# Shaping a nanobody against an AraC/XylS-type domain

An arginine projects from a helix of the target, offering a binder both a charged tip to pair with and a long stem to lie against. The target is an HTH araC/xylS-type domain-containing protein from Pseudomonadota, and the binder is a nanobody. All structures and binding outcomes described here are computed, and none is measured.

Target sequence, possibly a single domain of the protein: MSRREFQRVRDYCYAHLGQPLSLQTLATLCGLSRFQFLRRFQQHTGMTPHAWLKRLRLEQACRLLSRPEYSVAQVAAEVGFYDQSHFSRAFRQAFAVAPSAW

Starting nanobody: QVQLVESGGGLVQVGGSLRLSCVVSGSISSLLIIGWYRQAPGKRREMVADIGLLGVPQYAGSVKGRFTISRDNAKKTSYLQMNNVKPEDTGVYYCRLLLPRSYWGQGTQVTVSS

Residues are numbered sequentially along each chain, not by an antibody scheme. The target's arginine, Arg63, starts out in a salt bridge with binder Asp50 of CDR2. In the same loop, Leu54 and Val56 lie against target Trp52 and Leu56, while Leu32 of CDR1 meets target Cys62, Phe95 and Trp102. Each mutant is made from the best design so far and compared with it.

Mutant 1. Binder Leu53 to Asn in CDR2, with Pro100 to Gly in CDR3, gives higher predicted affinity. Position 53 keeps its backbone hydrogen bond to target Glu59, and binder Leu54 now also rests against that glutamate. Gly100 only grazes target Trp102, against which the proline sat. A polar residue may suit the charged surroundings of position 53, but the two effects cannot be separated. Both substitutions are carried forward.

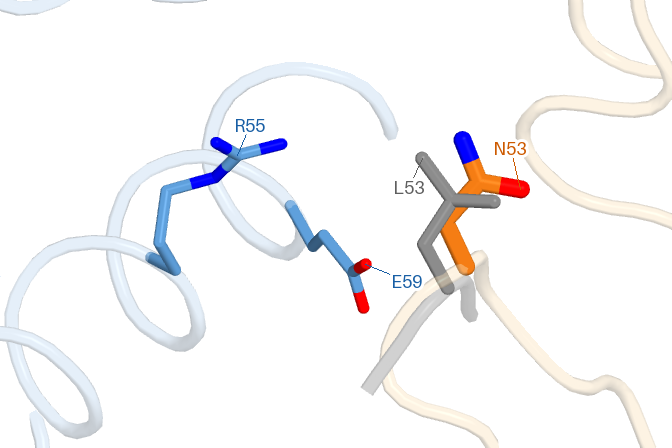
Binder Leu53 to Asn near target Arg55 and Glu59, with the old side chain gray, the new one orange and target residues blue. These views use one predicted model apiece and draw its polar contacts as dashes; some don't hold up in repeat predictions, and the text doesn't count them.

Mutant 2. With binder Ile33 to Arg in CDR1 and Ser102 to Asp in CDR3, predicted binding is greatly reduced. Ile33 lies against target Arg63, whereas Ser102 has no lasting contact. The mutant cannot be placed reliably on the target, so its contacts are unknown. Repulsion between the new arginine and target Arg63 is a plausible cause.

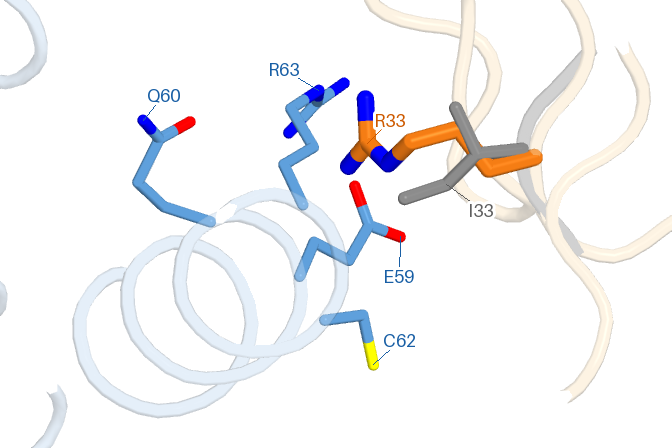
Binder Ile33 to Arg, overlaid on the earlier design's pose, with target Glu59, Gln60, Cys62 and Arg63.

Mutant 3. Binder Gly52 to Lys and Val56 to Gln, both in CDR2, make predicted affinity much lower. Gly52 sits just within reach of target Glu59 and Arg63, and Val56 nestles against target Arg10, Tyr14 and Trp52. No dependable arrangement emerges for the mutant. Lysine may be too long for the space, and glutamine may be a poor replacement for a compact nonpolar group.

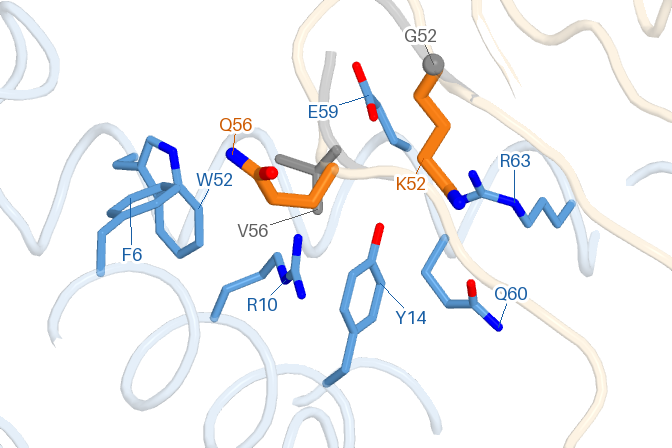
Binder Gly52 to Lys and Val56 to Gln, overlaid on the earlier design's pose, with target Arg10, Tyr14, Trp52, Glu59 and Arg63.

Mutant 4. Changing binder Leu54 to Gly in CDR2 and Gly100 to Thr in CDR3 sharply reduces predicted binding. The backbone hydrogen bond from position 54 to target Glu59 survives, but the leucine's packing against target Trp52, Arg55, Leu56 and Glu59 disappears. Thr100 makes fuller contact with target Trp102, apparently too little to offset the missing side chain.

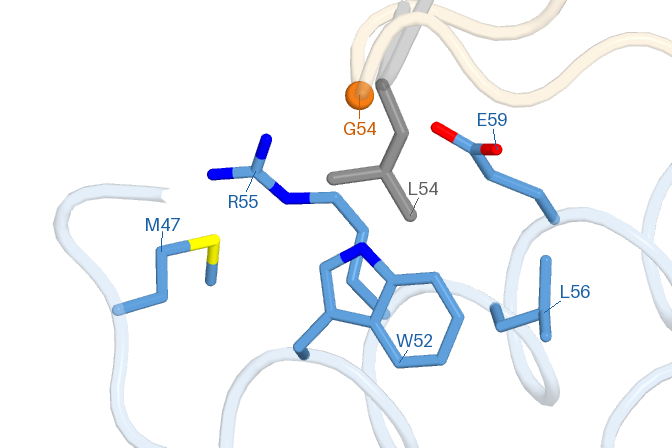
Binder Leu54 to Gly among target Met47, Trp52, Arg55, Leu56 and Glu59.

Mutant 5. Binder Leu54 to Val comes with Leu98 to Phe in CDR3, and predicted affinity is far lower. The shorter valine reaches target Arg55 and Glu59 but no longer Trp52 or Leu56. Phe98 only brushes target Arg63, Ser66 and Trp102, where leucine fitted closely, and binder Arg96 loses its hydrogen bond to target Ser66. Staying hydrophobic does not guarantee the same fit.

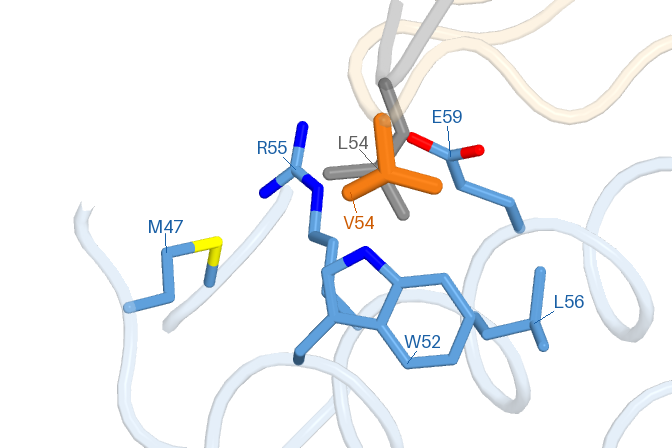
Binder Leu54 to Val beside target Met47, Trp52, Arg55, Leu56 and Glu59.

Mutant 6. Pairing binder Val56 to Gln with Arg96 to Asn in CDR3 leaves predicted binding greatly reduced. Gln56 lies against target Arg10, Trp52 and Leu56, but lacks valine's packing and backbone hydrogen bond with target Tyr14. The shorter Asn96 gives up the hydrogen bond to target Ser66. Either loss could matter.

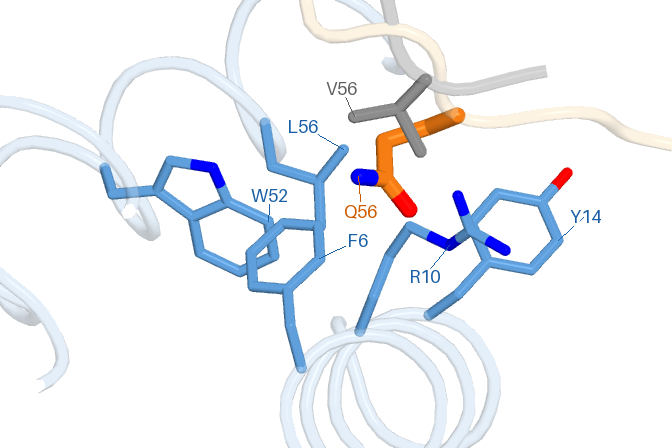
Binder Val56 to Gln with target Arg10, Tyr14, Trp52 and Leu56.

Mutant 7. After binder Ile33 to Leu and Asn53 to Glu, predicted binding is essentially unchanged. Leu33 still leans on target Arg63, and Glu53 adds a salt bridge to target Arg55 while keeping the backbone bond to Glu59. However, binder Gln58 loses its hydrogen bond to target Gln60, and binder Leu98 its packing against target Arg63. Gains and losses may cancel, and neither substitution is kept.

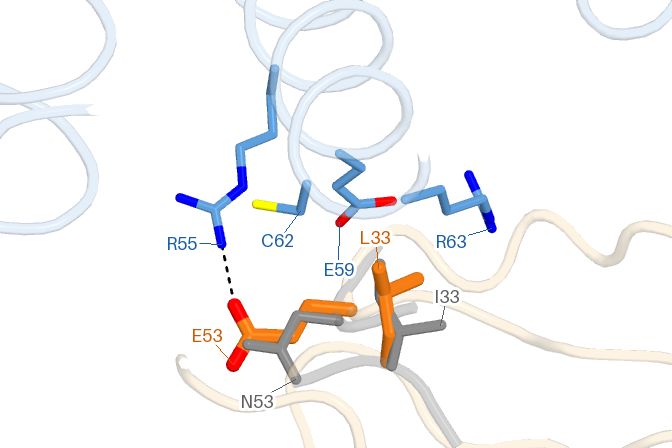
Binder Ile33 to Leu and Asn53 to Glu with target Arg55, Glu59, Cys62 and Arg63.

Mutant 8. Binder Asp50 to Gln and Gln58 to Thr, both in CDR2, give much lower predicted affinity. The mutant's position on the target is uncertain, so only the old contacts offer clues. Neutral glutamine cannot reproduce the salt bridge to target Arg63, and threonine may be too short to lie against target Tyr14 while bonding to Gln60.

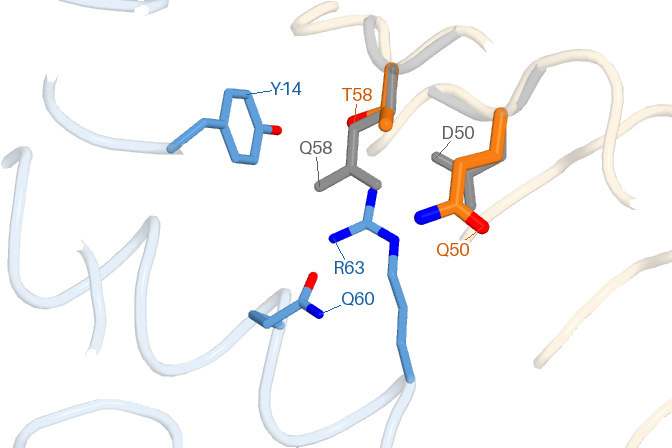
Binder Asp50 to Gln and Gln58 to Thr, overlaid on the earlier design's pose, with target Tyr14, Gln60 and Arg63.

Mutant 9. With binder Leu54 to Tyr and Arg96 to Asn, predicted binding is reduced. Tyrosine keeps contact with target Arg55 and Glu59 and reaches Met47, but leaves Trp52 and Leu56. Binder Gly55 gains a backbone hydrogen bond to target Glu59, while CDR3 loses the bond from position 96 to target Ser66 and the packing of Leu98 against target Arg63. The ring seems to replace leucine only in part, although the CDR3 losses may contribute.

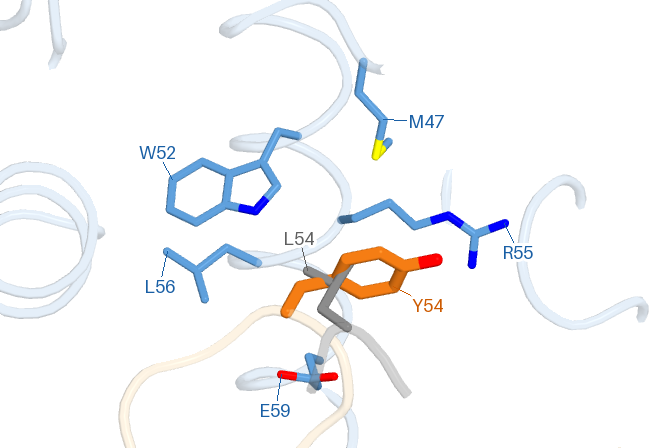
Binder Leu54 to Tyr among target Met47, Trp52, Arg55, Leu56 and Glu59.

Mutant 10. Binder Asn53 to Lys, Val56 to Trp and Gly100 to Phe together make predicted affinity far lower. Lys53 loses the backbone bond to target Glu59. Trp56 rests on target Phe6 and Arg10, away from Tyr14 and Trp52, which suggests that it is too bulky for valine's place. Phe100 gains packing against target Val97 and Trp102 without rescuing the combination.

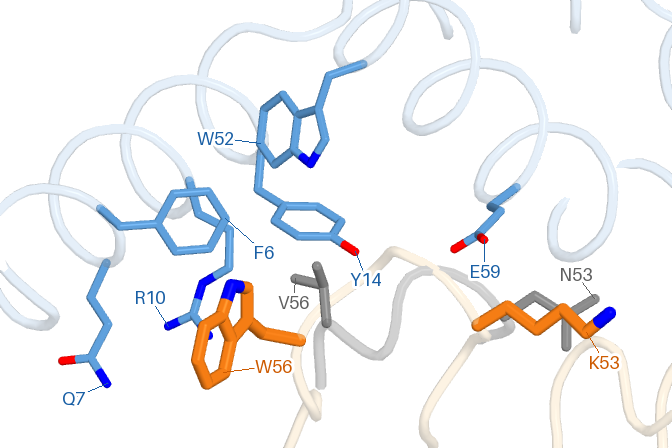
Binder Val56 to Trp and Asn53 to Lys with target Phe6, Arg10, Tyr14, Trp52 and Glu59.

Mutant 11. Binder Ser29 to Thr in CDR1 joins Pro57 to Ser and Gln58 to Glu in CDR2, and predicted binding is improved. Neither Thr29 nor Ser57 holds a steady contact. Glu58 stays against target Tyr14 and hydrogen bonds to it, whereas glutamine bonded to target Gln60. Target Arg63 gains a backbone hydrogen bond from binder Val56 but loses packing with binder Leu98. An acid plausibly suits this arginine-rich surface, and removing proline may let the loop adjust. All three substitutions are carried forward.

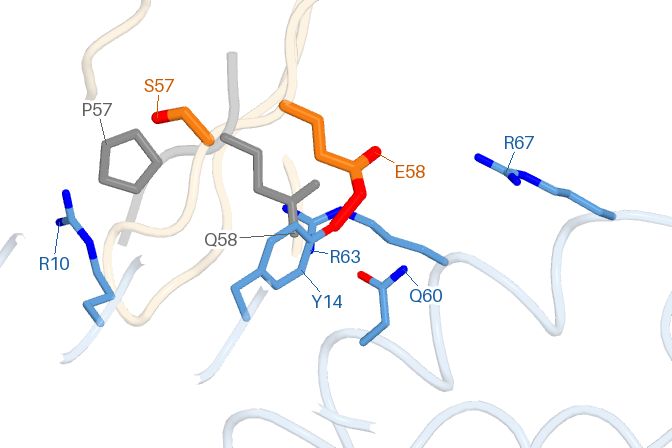
Binder Gln58 to Glu and Pro57 to Ser with target Arg10, Tyr14, Gln60, Arg63 and Arg67.

Mutant 12. Binder Leu54 to Val with Glu58 to Asp strongly reduces predicted binding. Valine here retains contact with target Trp52, Arg55 and Leu56 and makes a backbone bond to Glu59. Aspartate keeps both the packing and the hydrogen bond with target Tyr14. Each side chain is a carbon shorter, but the contacts do not explain the drop.

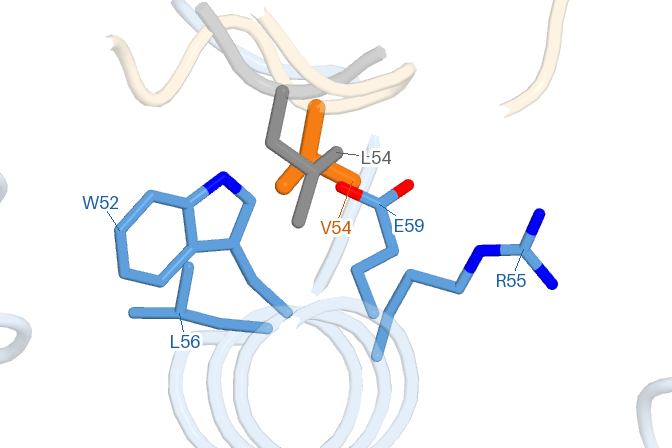
Binder Leu54 to Val with target Trp52, Arg55, Leu56 and Glu59.

Mutant 13. For binder Asn53 to Ile and Val56 to Glu, predicted affinity is much lower. Beforehand, Asn53 makes a backbone bond to target Glu59, and Val56 sits against target Arg10, Tyr14 and Leu56. No trustworthy placement is found afterward. Burying a charge on this partly nonpolar patch may be costly even with an arginine nearby, and isoleucine could add to the penalty.

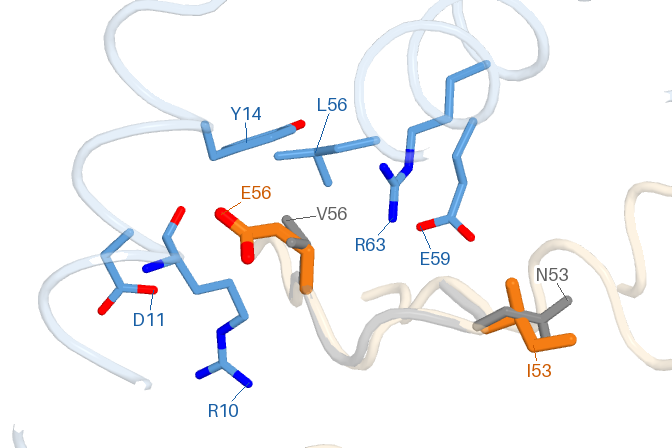
Binder Val56 to Glu and Asn53 to Ile, overlaid on the earlier design's pose, with target Arg10, Asp11, Tyr14, Leu56 and Glu59.

Mutant 14. Changing binder Ser30 to Ile in CDR1 and Gly52 to Thr in CDR2 yields higher predicted affinity. Ile30 only skims target Arg55, but Thr52 both presses against target Glu59 and hydrogen bonds to it. Binder Asn53 gains a further hydrogen bond to that glutamate, binder Glu58 a salt bridge to target Arg63, and binder Ile33 packing against target Cys62. A small hydroxyl-bearing side chain probably fills space that glycine left open, though it is not tested alone. Both substitutions are carried forward.

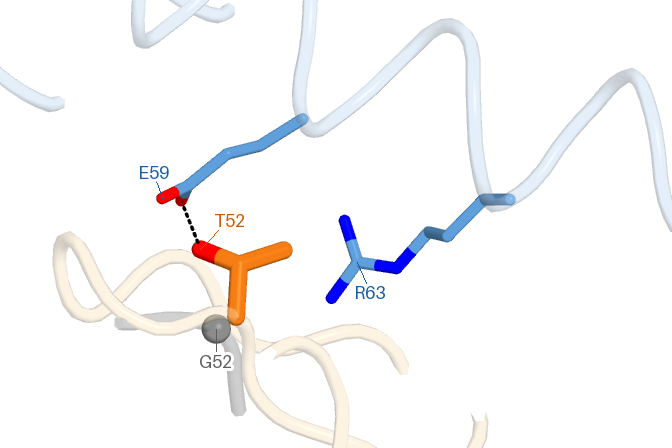
Binder Gly52 to Thr beside target Glu59 and Arg63.

Mutant 15. With binder Asn53 to Ser and Ser57 to Thr, predicted binding is greatly reduced. Locally little changes: Ser53 keeps the hydrogen bonding to target Glu59, and Thr57 remains at the fringe of target Arg63. Farther away, binder Ile33 loses its packing against target Cys62, and binder Glu58 loses a hydrogen bond to target Gln60 and a salt bridge to target Arg67. This suggests a shift in how the loops sit.

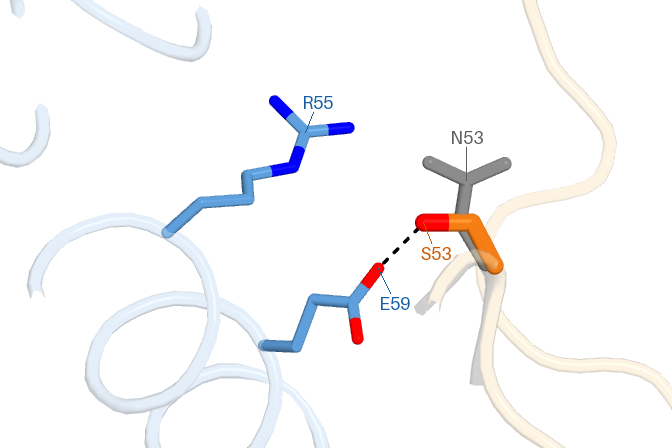
Binder Asn53 to Ser near target Arg55 and Glu59.

Mutant 16. Binder Val56 to Arg and Glu58 to Ala, with Leu99 to Val in CDR3, give far lower predicted affinity. Leu99 hardly meets target Trp102, whereas Glu58 hydrogen bonds to target Tyr14 and Gln60 and pairs with Arg63 and Arg67. The mutant has no reliable modelled position. Removing that acid while putting a positive charge in valine's place beside target Arg10 probably works against this basic surface.

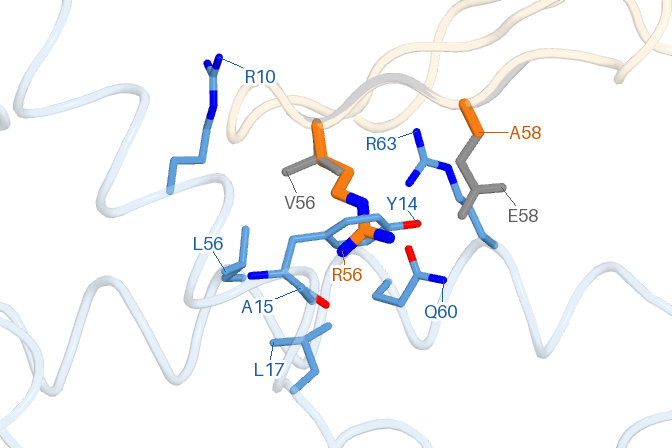
Binder Glu58 to Ala and Val56 to Arg, overlaid on the earlier design's pose, with target Arg10, Tyr14, Gln60 and Arg63.

The best design overall is mutant 14, with much higher predicted affinity than the starting nanobody and a confidently modelled interface. It carries Ser29 to Thr, Ser30 to Ile, Gly52 to Thr, Leu53 to Asn, Pro57 to Ser, Gln58 to Glu and Pro100 to Gly.

Final nanobody: QVQLVESGGGLVQVGGSLRLSCVVSGSITILLIIGWYRQAPGKRREMVADITNLGVSEYAGSVKGRFTISRDNAKKTSYLQMNNVKPEDTGVYYCRLLLGRSYWGQGTQVTVSS

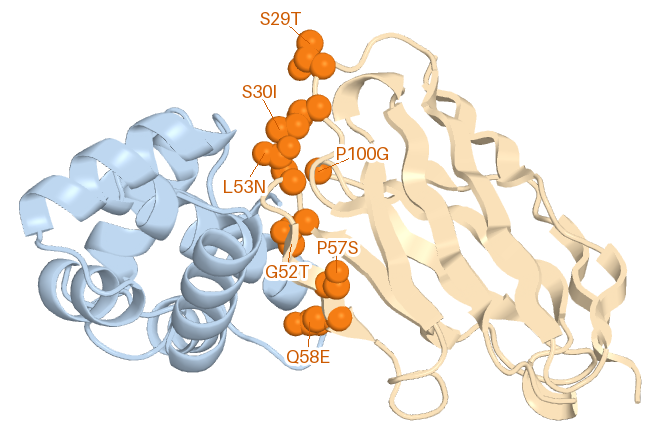
The whole final complex, with the target pale blue, the binder pale orange and side chains that differ from the start shown as orange spheres.

The predictions favor an interface carried mainly by CDR2, although each preference is inferred from substitutions made in combination. They favor acids at binder positions 50 and 58: aspartate facing target Arg63, and glutamate reaching target Tyr14, Gln60, Arg63 and Arg67. Around target Glu59, they favor modest polar side chains, threonine at binder position 52 and asparagine at 53. Nonpolar packing comes from binder Leu54 against target Trp52 and Leu56 and from binder Val56 against target Arg10 and Tyr14, supported by binder Leu32, Ile33 and Leu98. They disfavor shrinking or enlarging binder Leu54, putting larger or charged residues at 56, removing the acids, and adding positive charge at 33, 52 or 53, close to the target's arginines.